Researcher: The target is transmembrane protein 229B from Cyprinodon: MSSPAPLTALSRWYLYAIHGYFCEVMFTAAWEFVVNCNWKFPGVTSVWAFFIYGTCILIVEWMYLKLRNRCPVLLRCIIYTLWTYLWEFGTGLLLRQFNACPWDYSDFHYNFMGLITAEYAVPWFCASFMVERFVICKTLRLRFHEGPEDGWSTPQHDSGGGRDVGESLEGNRQREQRRGSGFSTNGYLKVD

The starting nanobody, numbered sequentially like the target, is: QVQLQESGGGVVGPGGSLRLACAFSGRTDGLIEVAWFRQTPGEERDFVAAIDIDYGDTSYGDFVEGRFTITRDNAKNTVNLQMNFLKPEDTADYYCAALVIEFPGLNYYYWGQGTQVTVSS

Folding the sequences together gives this model.
């Protein structure tokens, strides 16, 4: 029941990657069902998609944090869509050099080099809003709960941590500088 | 950096109401959430409520049971906690906390000085 700690950037990247990976499986399964009426709902994705989505969404998070006070949400989503196209093209081109690119849009009318296609502009725009609203904003607010107690070492009537008792006043301007050791006001960067 | 000032604490009888306010100022560029915590002497801080600055999504501690409402006023840079149907067990120091993200991976909670709420019969 103590102060919770926010998730680290690596943990957030993992959550974003899982979301992107799951959404791709669901989308391809739904597409297969709609086109071929396949009740088995086979979804298809590549291991590369896990890392591509994770990194893409983490950069969108960074853009959200930089733009949230400067741009309305519609403009932000346009910027995210442009970023998504840039990222998709760049990662696709790189993977194509190794014969490893798992997608090809050559059958779309408005494709470019088979790596991106304009037909996906509206889906990417809608997805970017959903990602900001329901994934990024929720993930930034997630907290890591510490265990409820440390067992035998928590006297009920002696809840003071004991550390820094002599200087529990915050001479934080003066004495926290010799930190190197032990003084940890955790929870703002990460819980260790 | 962001600075927080709580106000609105006081003494109230059981079943009464109080409205706490948390004014934030300074650098608010990375401010994404404002929360309220409470601390009874000799115990750890308990989560009371939180609100997202951009979209207004709220969350509440289990003990709140619908009695408290957190709201925001971004124009005035304040977050308010309306506490209704107060019980003697709600007596505590109430702290405002701000979650600030300056760079991916650099998350800070900044704390206010606290305001006392006393519910006495």
């Amino acid at each position: 029941m103590s102060s919770p700690a926010p998730l680290t950037a690596l943990s957030r990247w993992y959550l974003y990657a899982i979301h992107g990976y799951f959404c791709e499986v669901m989308f391809t399964a739904a597409w297969e069902f709609v086109v071929n009426c396949n009740w088995k709902f086979p979804g298809v994705t590549s291991v590369w998609a896990f890392f591509i989505y994770g990194t893409c969404i983490l950069i969108v998070e960074w853009m959200y944090l930089k733009l949230r006070n400067r741009c309305p949400v519609l403009l932000r989503c346009i910027i995210y869509t442009l970023w998504t196209y840039l990222w998709e093209f760049g990662t696709g081109l790189l993977l194509r050099q190794f014969n490893a690119c798992p997608w090809d849009y050559s059958d779309f009318h408005y494709n470019f080099m088979g790596l991106i296609t304009a037909e996906y502009a509206v889906p990417w725009f809608c997805a970017s809003f959903m990602v900001e609203r329901f994934v990024i904003c929720k993930t930034l607010r997630l907290r890591f709960h510490e265990g409820p107690e440390d067992g035998w070492s928590t006297p009920q009537h002696d809840s003071g941590g004991g550390r820094d008792v002599g200087e529990s006043l915050e001479g934080n301007r003066q004495r926290e500088q010799r930190r190197g050791s032990g003084f940890s006001t955790n929870g703002y960067l990460k819980v260790d | 950096q962001v600075q927080l000032q709580e106000s609105g604490g006081g003494v109230v009888g059981p079943g009464g109401s109080l409205r706490l306010a948390c004014a934030f100022s300074g650098r608010t560029d990375g401010l994404i959430e404002v929360a309220w915590f409470r601390q009874t002497p000799g115990e750890e801080r308990d989560f009371v409520a939180a609100i997202d600055i951009d979209y207004g999504d709220t969350s509440y501690g289990d003990f709140v049971e619908g009695r408290f409402t957190i709201t925001r006023d971004n124009a005035k840079n304040t977050v308010n906690l309306q506490m209704n149907f107060l019980k003697p067990e709600d007596t505590a120091d109430y702290y405002c906390a701000a979650l600030v993200i300056e760079f991916p991976g650099l998350n800070y909670y900044y704390w206010g000085q606290g305001t006392q709420v006393t519910v006495s019969s």

Modeller: All structures and outcomes here are computed predictions, not measurements.

Researcher: What does the nanobody gain or lose from p.Gly30Asp + p.Asp52Asn?

Modeller: Gly30 grazes target Arg68, and Asp52 rests against target Arg141. The pair is predicted to weaken binding greatly. No reliable pose emerges, so blaming the lost charge beside Arg141 is only a guess.

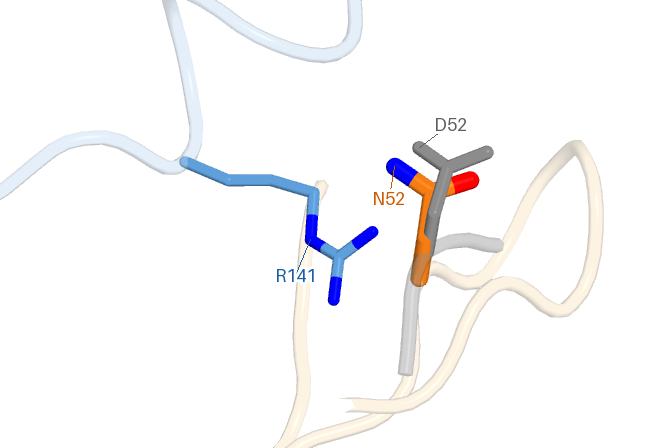
p.Asp52Asn beside target Arg141, with the old side chain gray, the new orange and target residues blue. Throughout, dashed lines are the polar contacts of just the one model drawn; the text follows the consensus of the predictions, so the two can differ.

Researcher: And p.Gly30Ile + p.Ala50Asp?

Modeller: Gly30 and Ala50 only brush target Arg68 and Arg141, respectively. This variant is predicted to bind more tightly and becomes the best design so far. In a shifted pose, Ile30 stays peripheral, while Asp50 forms salt bridges with target Arg141 and Arg143. That charge pairing plausibly helps, though neither mutation is tested alone.

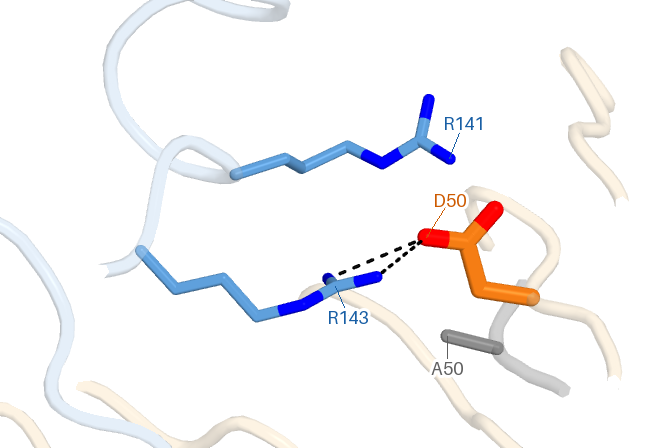
p.Ala50Asp with target Arg141 and Arg143.

Researcher: Building on that, p.Asp29Glu + p.Leu99Val?

Modeller: Asp29's backbone hydrogen-bonds to target Arg68 and Asn69; Leu99 contacts target Pro6. Binding is predicted to weaken. Glu29 keeps those bonds, but Val99 leaves Pro6, and binder Asp50 loses its bridge to target Arg143. Valine may be too short.

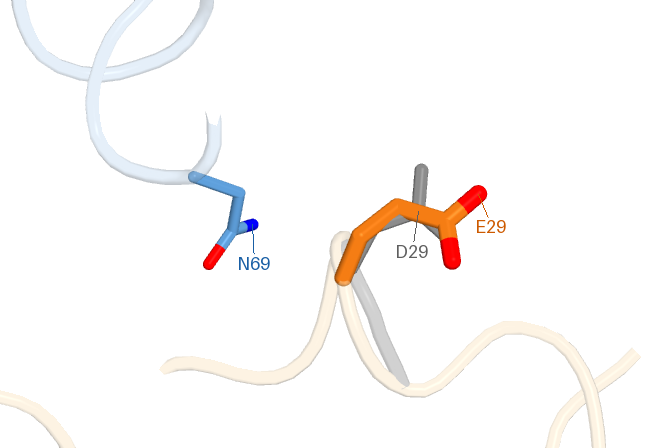
p.Asp29Glu near target Asn69, with the old binder overlaid on the new pose.

Researcher: What about p.Ile30Tyr + p.Pro104Phe?

Modeller: Ile30 skims target Arg68; Pro104 lies against target Trp62, its backbone bonding to Arg12. The mutations are predicted to destabilize the complex. Tyr30 gains target Leu65 and Lys66, but Phe104 finds no lasting partner, a loss that may outweigh the gain.

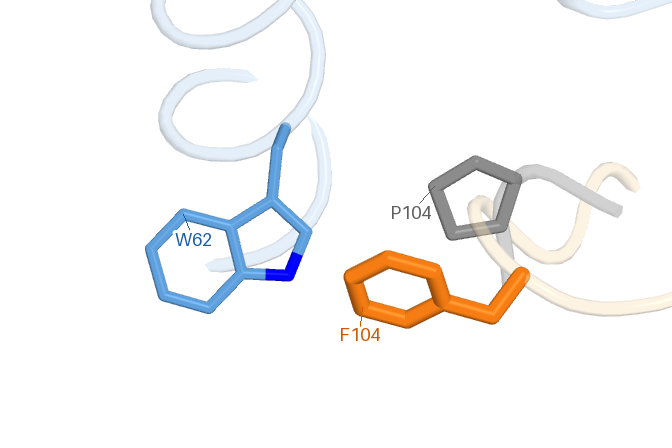
p.Pro104Phe near target Trp62, overlaid on the new pose.

Researcher: How does p.Glu33Arg + p.Ile101Val fare?

Modeller: Glu33 bridges target Arg141 and Arg143; Ile101 nestles against target Leu65 and Leu140. The variant is predicted to bind far more weakly, with no dependable pose. Repulsion between Arg33 and those arginines is a likely contributor.

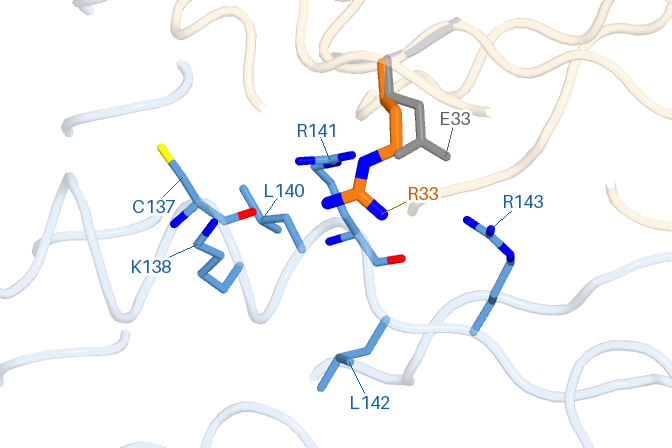
p.Glu33Arg placed on the earlier pose, near target Arg141 and Arg143.

Researcher: And p.Asp54Tyr + p.Ser59Asn?

Modeller: Asp54 hydrogen-bonds to target Tyr64 and bridges Arg68; Ser59 now has no steady partner. This round is predicted to strengthen binding, and both mutations carry forward. Tyr54 lies against target Arg68 and Arg76, hydrogen-bonding to the former's backbone and to the latter. As the pose shifts, binder Tyr55 also bonds to Arg76, while Asn59 merely grazes target Arg141. A ring with a hydroxyl may serve these arginines better than one salt bridge, although its effect isn't isolated.

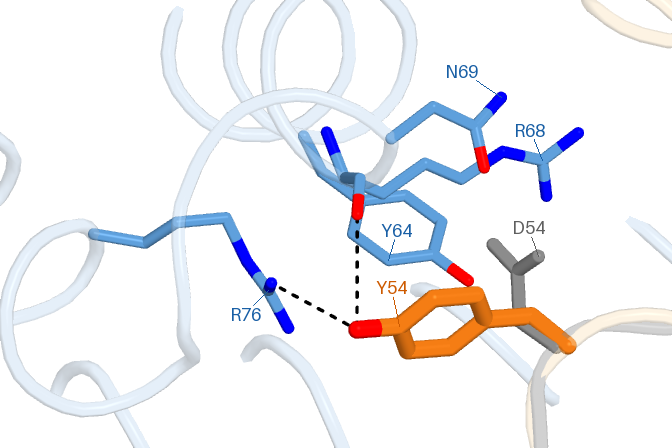
p.Asp54Tyr among target Tyr64, Arg68 and Arg76, overlaid on the new pose.

Researcher: From there, p.Asp52Gly + p.Tyr54Leu?

Modeller: Asp52 leans on target Arg141, and Tyr54 holds target Arg68 and Arg76. The pair is predicted to destabilize the complex severely. Gly52 hardly reaches Arg141, and Leu54 contacts only target Tyr64. Lost packing and hydrogen bonds probably both matter.

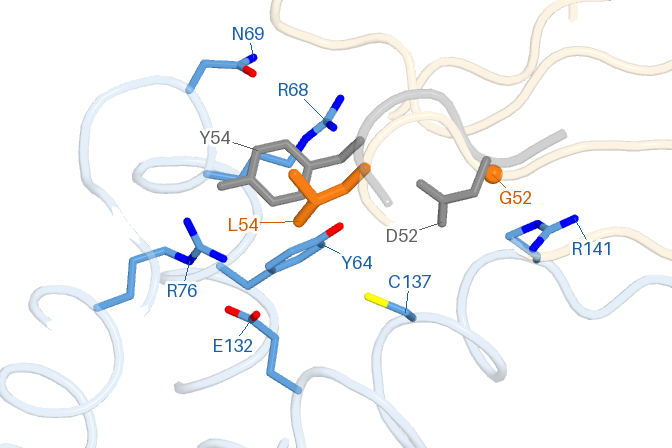
p.Asp52Gly + p.Tyr54Leu with target Tyr64, Arg68, Arg76 and Arg141.

Researcher: What of p.Tyr54Leu + p.Asn107Tyr?

Modeller: Tyr54 has those same partners; Asn107 touches target Pro6 and bonds to Leu7's backbone. Much weaker binding is predicted. In a different pose, Leu54 meets target Tyr64 and Arg68, and Tyr107 meets target Ala5 and Pro6, all without hydrogen bonds. Both Leu54 variants suggest that hydrophobic contact alone cannot replace tyrosine.

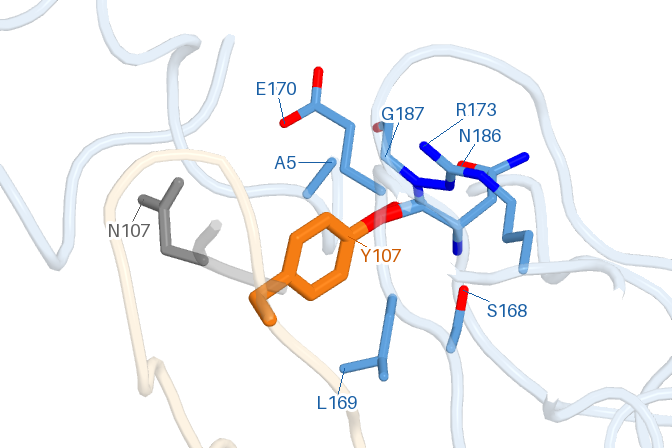
p.Asn107Tyr with target residues including Ala5 and Leu169.

Researcher: Next, p.Asp57Trp + p.Tyr109Trp?

Modeller: Asp57 bridges target Arg133, its backbone bonding to Arg141. Tyr109 covers target Pro4, Pro6 and Arg143, hydrogen-bonding to that arginine. These mutations are predicted to weaken binding sharply. Trp57 rests on Arg141 without the bridge, and Trp109 makes only glancing contacts. The larger rings may fit poorly.

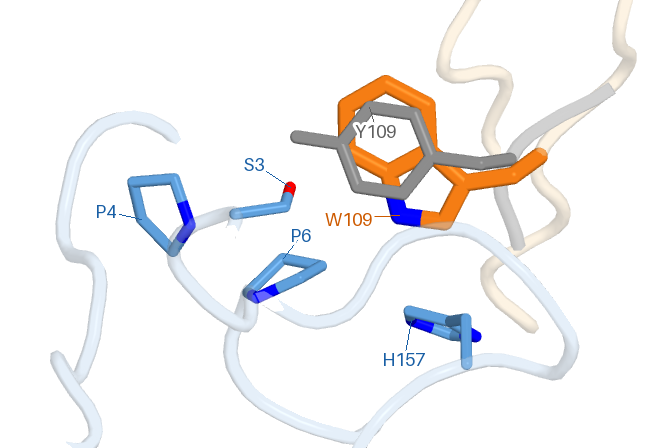
p.Tyr109Trp near target Ser3, Pro4 and Pro6, overlaid on the new pose.

Researcher: And p.Ile51Leu + p.Asn107Asp?

Modeller: Ile51 brushes target Arg141; Asn107 engages target Pro6 and Leu7. The design is predicted to bind much more weakly. Leu51 remains marginal, while Asp107 keeps Pro6 and bridges target Arg12. However, the Leu7 bond disappears, as does binder Pro104's bond to Arg12. Asparagine can donate a hydrogen bond that aspartate cannot, which may matter here.

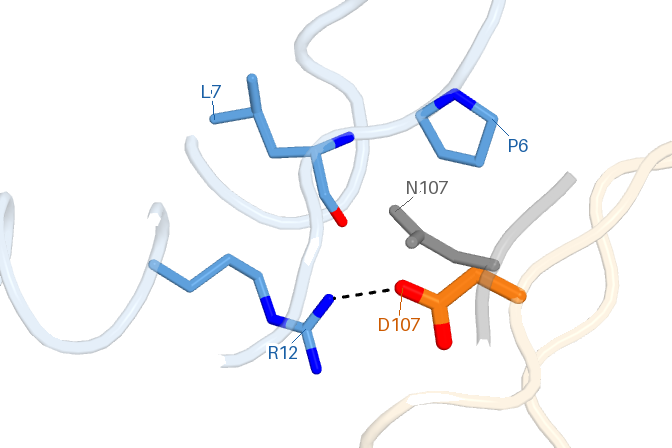
p.Asn107Asp with target Pro6, Leu7 and Arg12.

Researcher: What happens with p.Asp29Ser + p.Tyr109His?

Modeller: Asp29's backbone bonds to target Arg68; Tyr109 spans target Pro4, Pro6 and Arg143. A large destabilization of the complex is predicted. Ser29 keeps its bond and adds target Asn69. His109 touches target Pro6 and Tyr188 but loses Pro4 and Arg143, perhaps lacking tyrosine's reach.

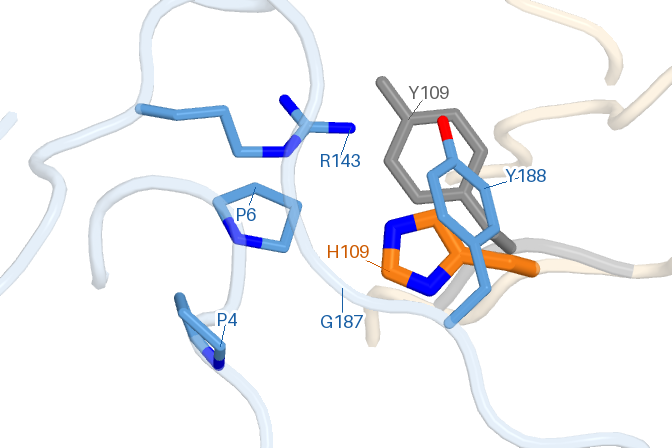
p.Tyr109His near target Pro6, Arg143 and Tyr188, overlaid on the new pose.

Researcher: How about p.Asp29Glu + p.Leu99Ile?

Modeller: Asp29 bonds to target Arg68, and Leu99 sits against target Pro6. Binding is predicted to weaken greatly. Glu29 preserves the backbone bond, but Ile99 moves to target Arg143, against which binder Phe47 and Tyr109 no longer pack. As with valine, branching near the backbone may be unsuitable, though both rounds also contain Glu29.

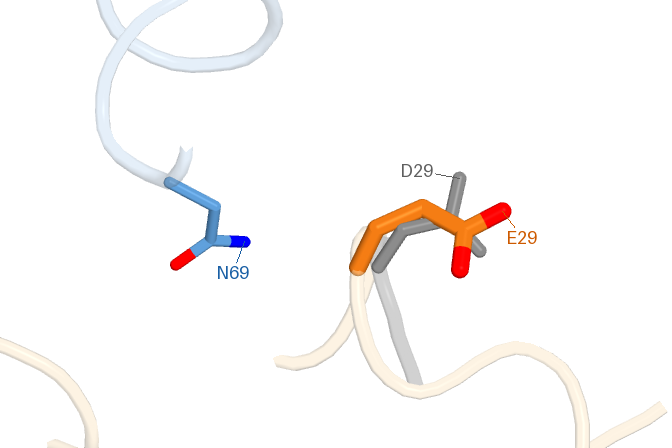
p.Asp29Glu beside target Asn69.

Researcher: And p.Ile32Gln + p.Ile51Leu?

Modeller: Ile32 contacts target Leu140; Ile51 skims target Arg141. The pair is predicted to destabilize the complex strongly. The nanobody docks differently, with Gln32 hydrogen-bonding to target Arg68 and Leu51 still peripheral. Losing a hydrophobic contact may hurt, but Leu51, present in both this round and the Asp107 round, could also contribute.

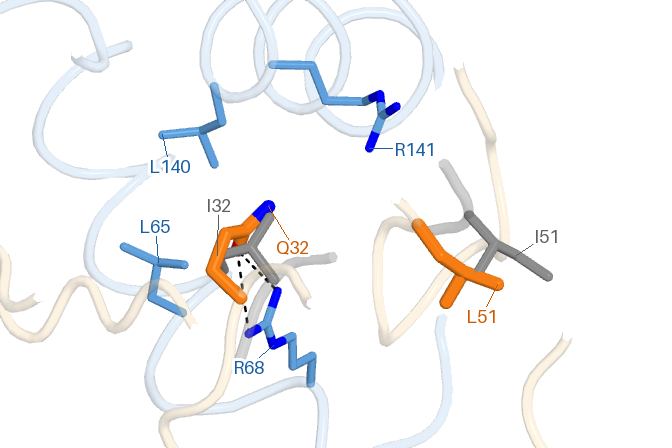
p.Ile32Gln + p.Ile51Leu with target Arg68, Leu140 and Arg141.

Researcher: What does p.Ile30Gly + p.Asp57Glu do?

Modeller: Ile30 grazes target Arg68; Asp57 engages target Arg133 and Arg141. This variant is predicted to bind far more weakly. Gly30 makes little contact, and Glu57 keeps the Arg141 bond but switches its bridge to target Lys138. The longer acid may pull its loop out of position.

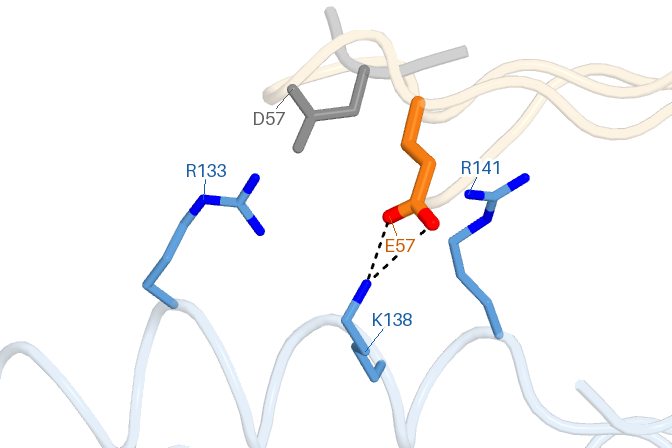
p.Asp57Glu with target Arg133, Lys138 and Arg141.

Researcher: And p.Asp52Gln + p.Tyr108Val?

Modeller: Asp52 and Tyr108 rest on target Arg141 and Arg163, respectively. The mutations are predicted to weaken binding. In a different pose, Gln52 bonds to Arg141's backbone and also touches target Arg143, while Val108 only brushes target Gly166. These mixed changes offer no clear explanation.

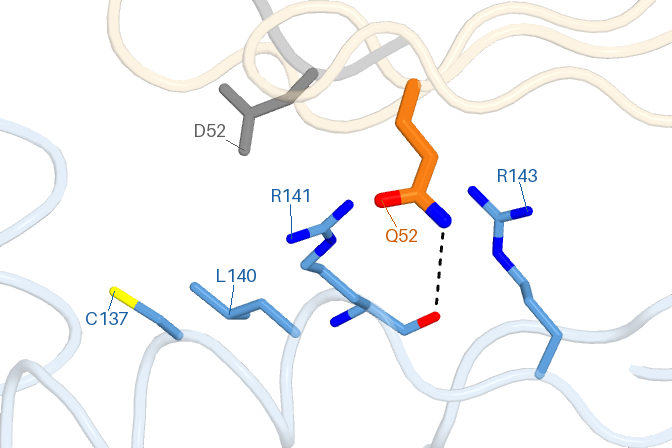
p.Asp52Gln with target Leu140, Arg141 and Arg143.

Researcher: What about p.Glu33Leu + p.Tyr55Ser?

Modeller: Glu33 pairs with target Arg141 and Arg143. Tyr55 fits against target Tyr64, Arg133 and Cys137, hydrogen-bonding to Arg76 and Glu132. The complex is predicted to be far less stable, and no trustworthy pose results. Removing both the charge and the ring presumably costs too many interactions.

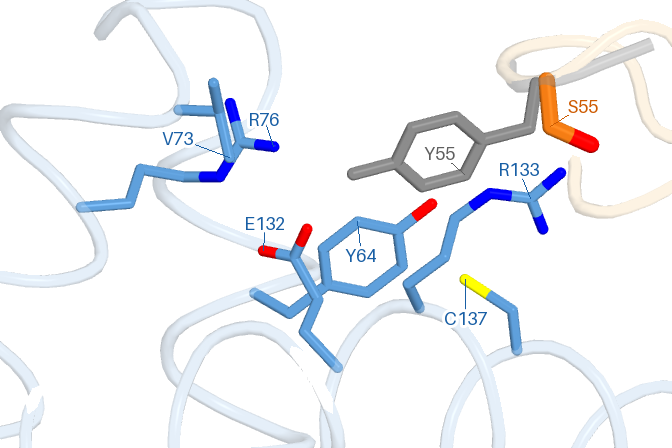
p.Tyr55Ser placed on the earlier pose, near target Tyr64, Arg76 and Glu132.

Researcher: How does p.Ile101Tyr + p.Tyr109Ile compare?

Modeller: Ile101 contacts target Leu65 and Leu140; Tyr109 covers target Pro4, Pro6 and Arg143. Weaker binding is predicted. Tyr101 retains both leucines. Ile109 keeps Pro6 and gains a backbone bond with target Gly166, which may not make up for losing Pro4 and Arg143.

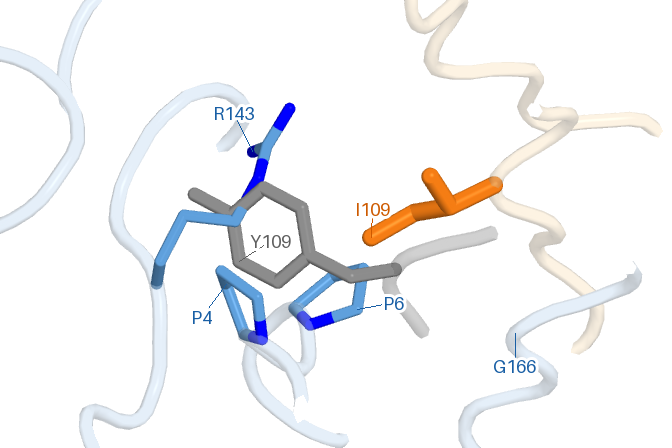
p.Tyr109Ile with target Pro4, Pro6, Arg143 and Gly166.

Researcher: And p.Asp50Ala + p.Asp57Glu?

Modeller: Asp50 bridges target Arg141 and Arg143; Asp57 holds target Arg133 and Arg141. This round is predicted to destabilize the complex. Ala50 forfeits both bridges, while Glu57 pairs with target Arg133 and Lys138 but loses its backbone bond to Arg141. A looser hold around Arg141 is a plausible cause.

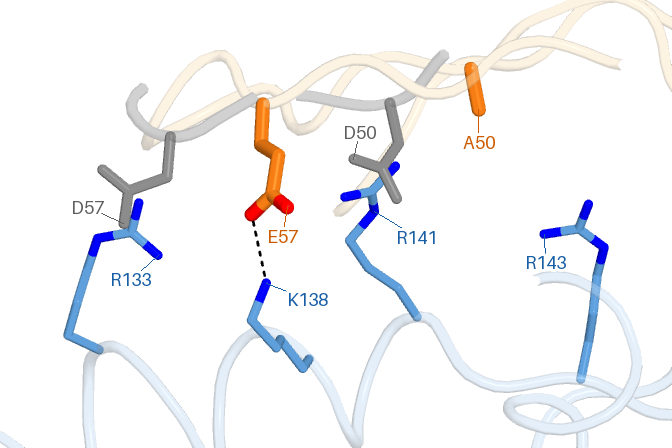
p.Asp50Ala + p.Asp57Glu with target Arg133, Lys138, Arg141 and Arg143.

Researcher: Which design leads overall?

Modeller: The one carrying p.Gly30Ile + p.Ala50Asp + p.Asp54Tyr + p.Ser59Asn, which has a confidently modelled interface and is predicted to bind far more tightly than the start: QVQLQESGGGVVGPGGSLRLACAFSGRTDILIEVAWFRQTPGEERDFVADIDIYYGDTNYGDFVEGRFTITRDNAKNTVNLQMNFLKPEDTADYYCAALVIEFPGLNYYYWGQGTQVTVSS

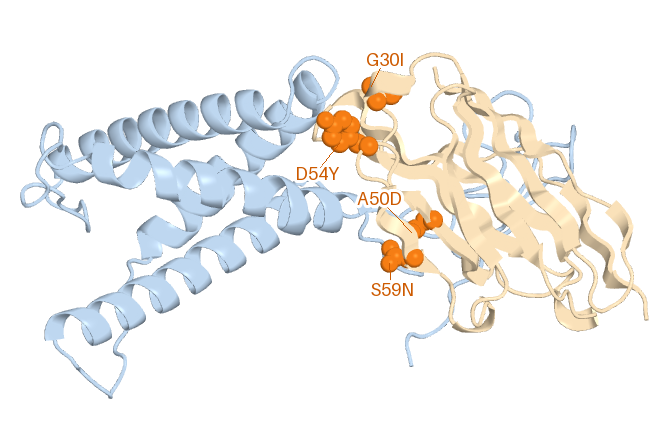
The final complex, with the target pale blue, the binder pale orange and mutated side chains as orange spheres.

Researcher: What does this target want from a binder?

Modeller: Since mutations come in pairs, individual preferences are inferences. The predictions favor acids facing the target's arginines: binder Glu33 and Asp50 at Arg141 and Arg143, binder Asp52 beside Arg141, and the short binder Asp57 at Arg133. Around target Arg68, Arg76 and Tyr64, they favor binder Tyr54 and Tyr55, which combine packing with hydrogen bonds.

They also favor hydrophobic side chains at binder positions 32 and 101 against target Leu140, and binder Pro104 against target Trp62. Binder Leu99, Asn107 and Tyr109 surround target Pro6, with that tyrosine reaching across to Arg143.

The predictions argue against removing or reversing the binder's charge at 33, dropping the rings at 54 or 55, enlarging 57, or replacing Leu99 or Tyr109 even with similar residues. A new salt bridge is no guarantee of a predicted gain when existing contacts are lost with it.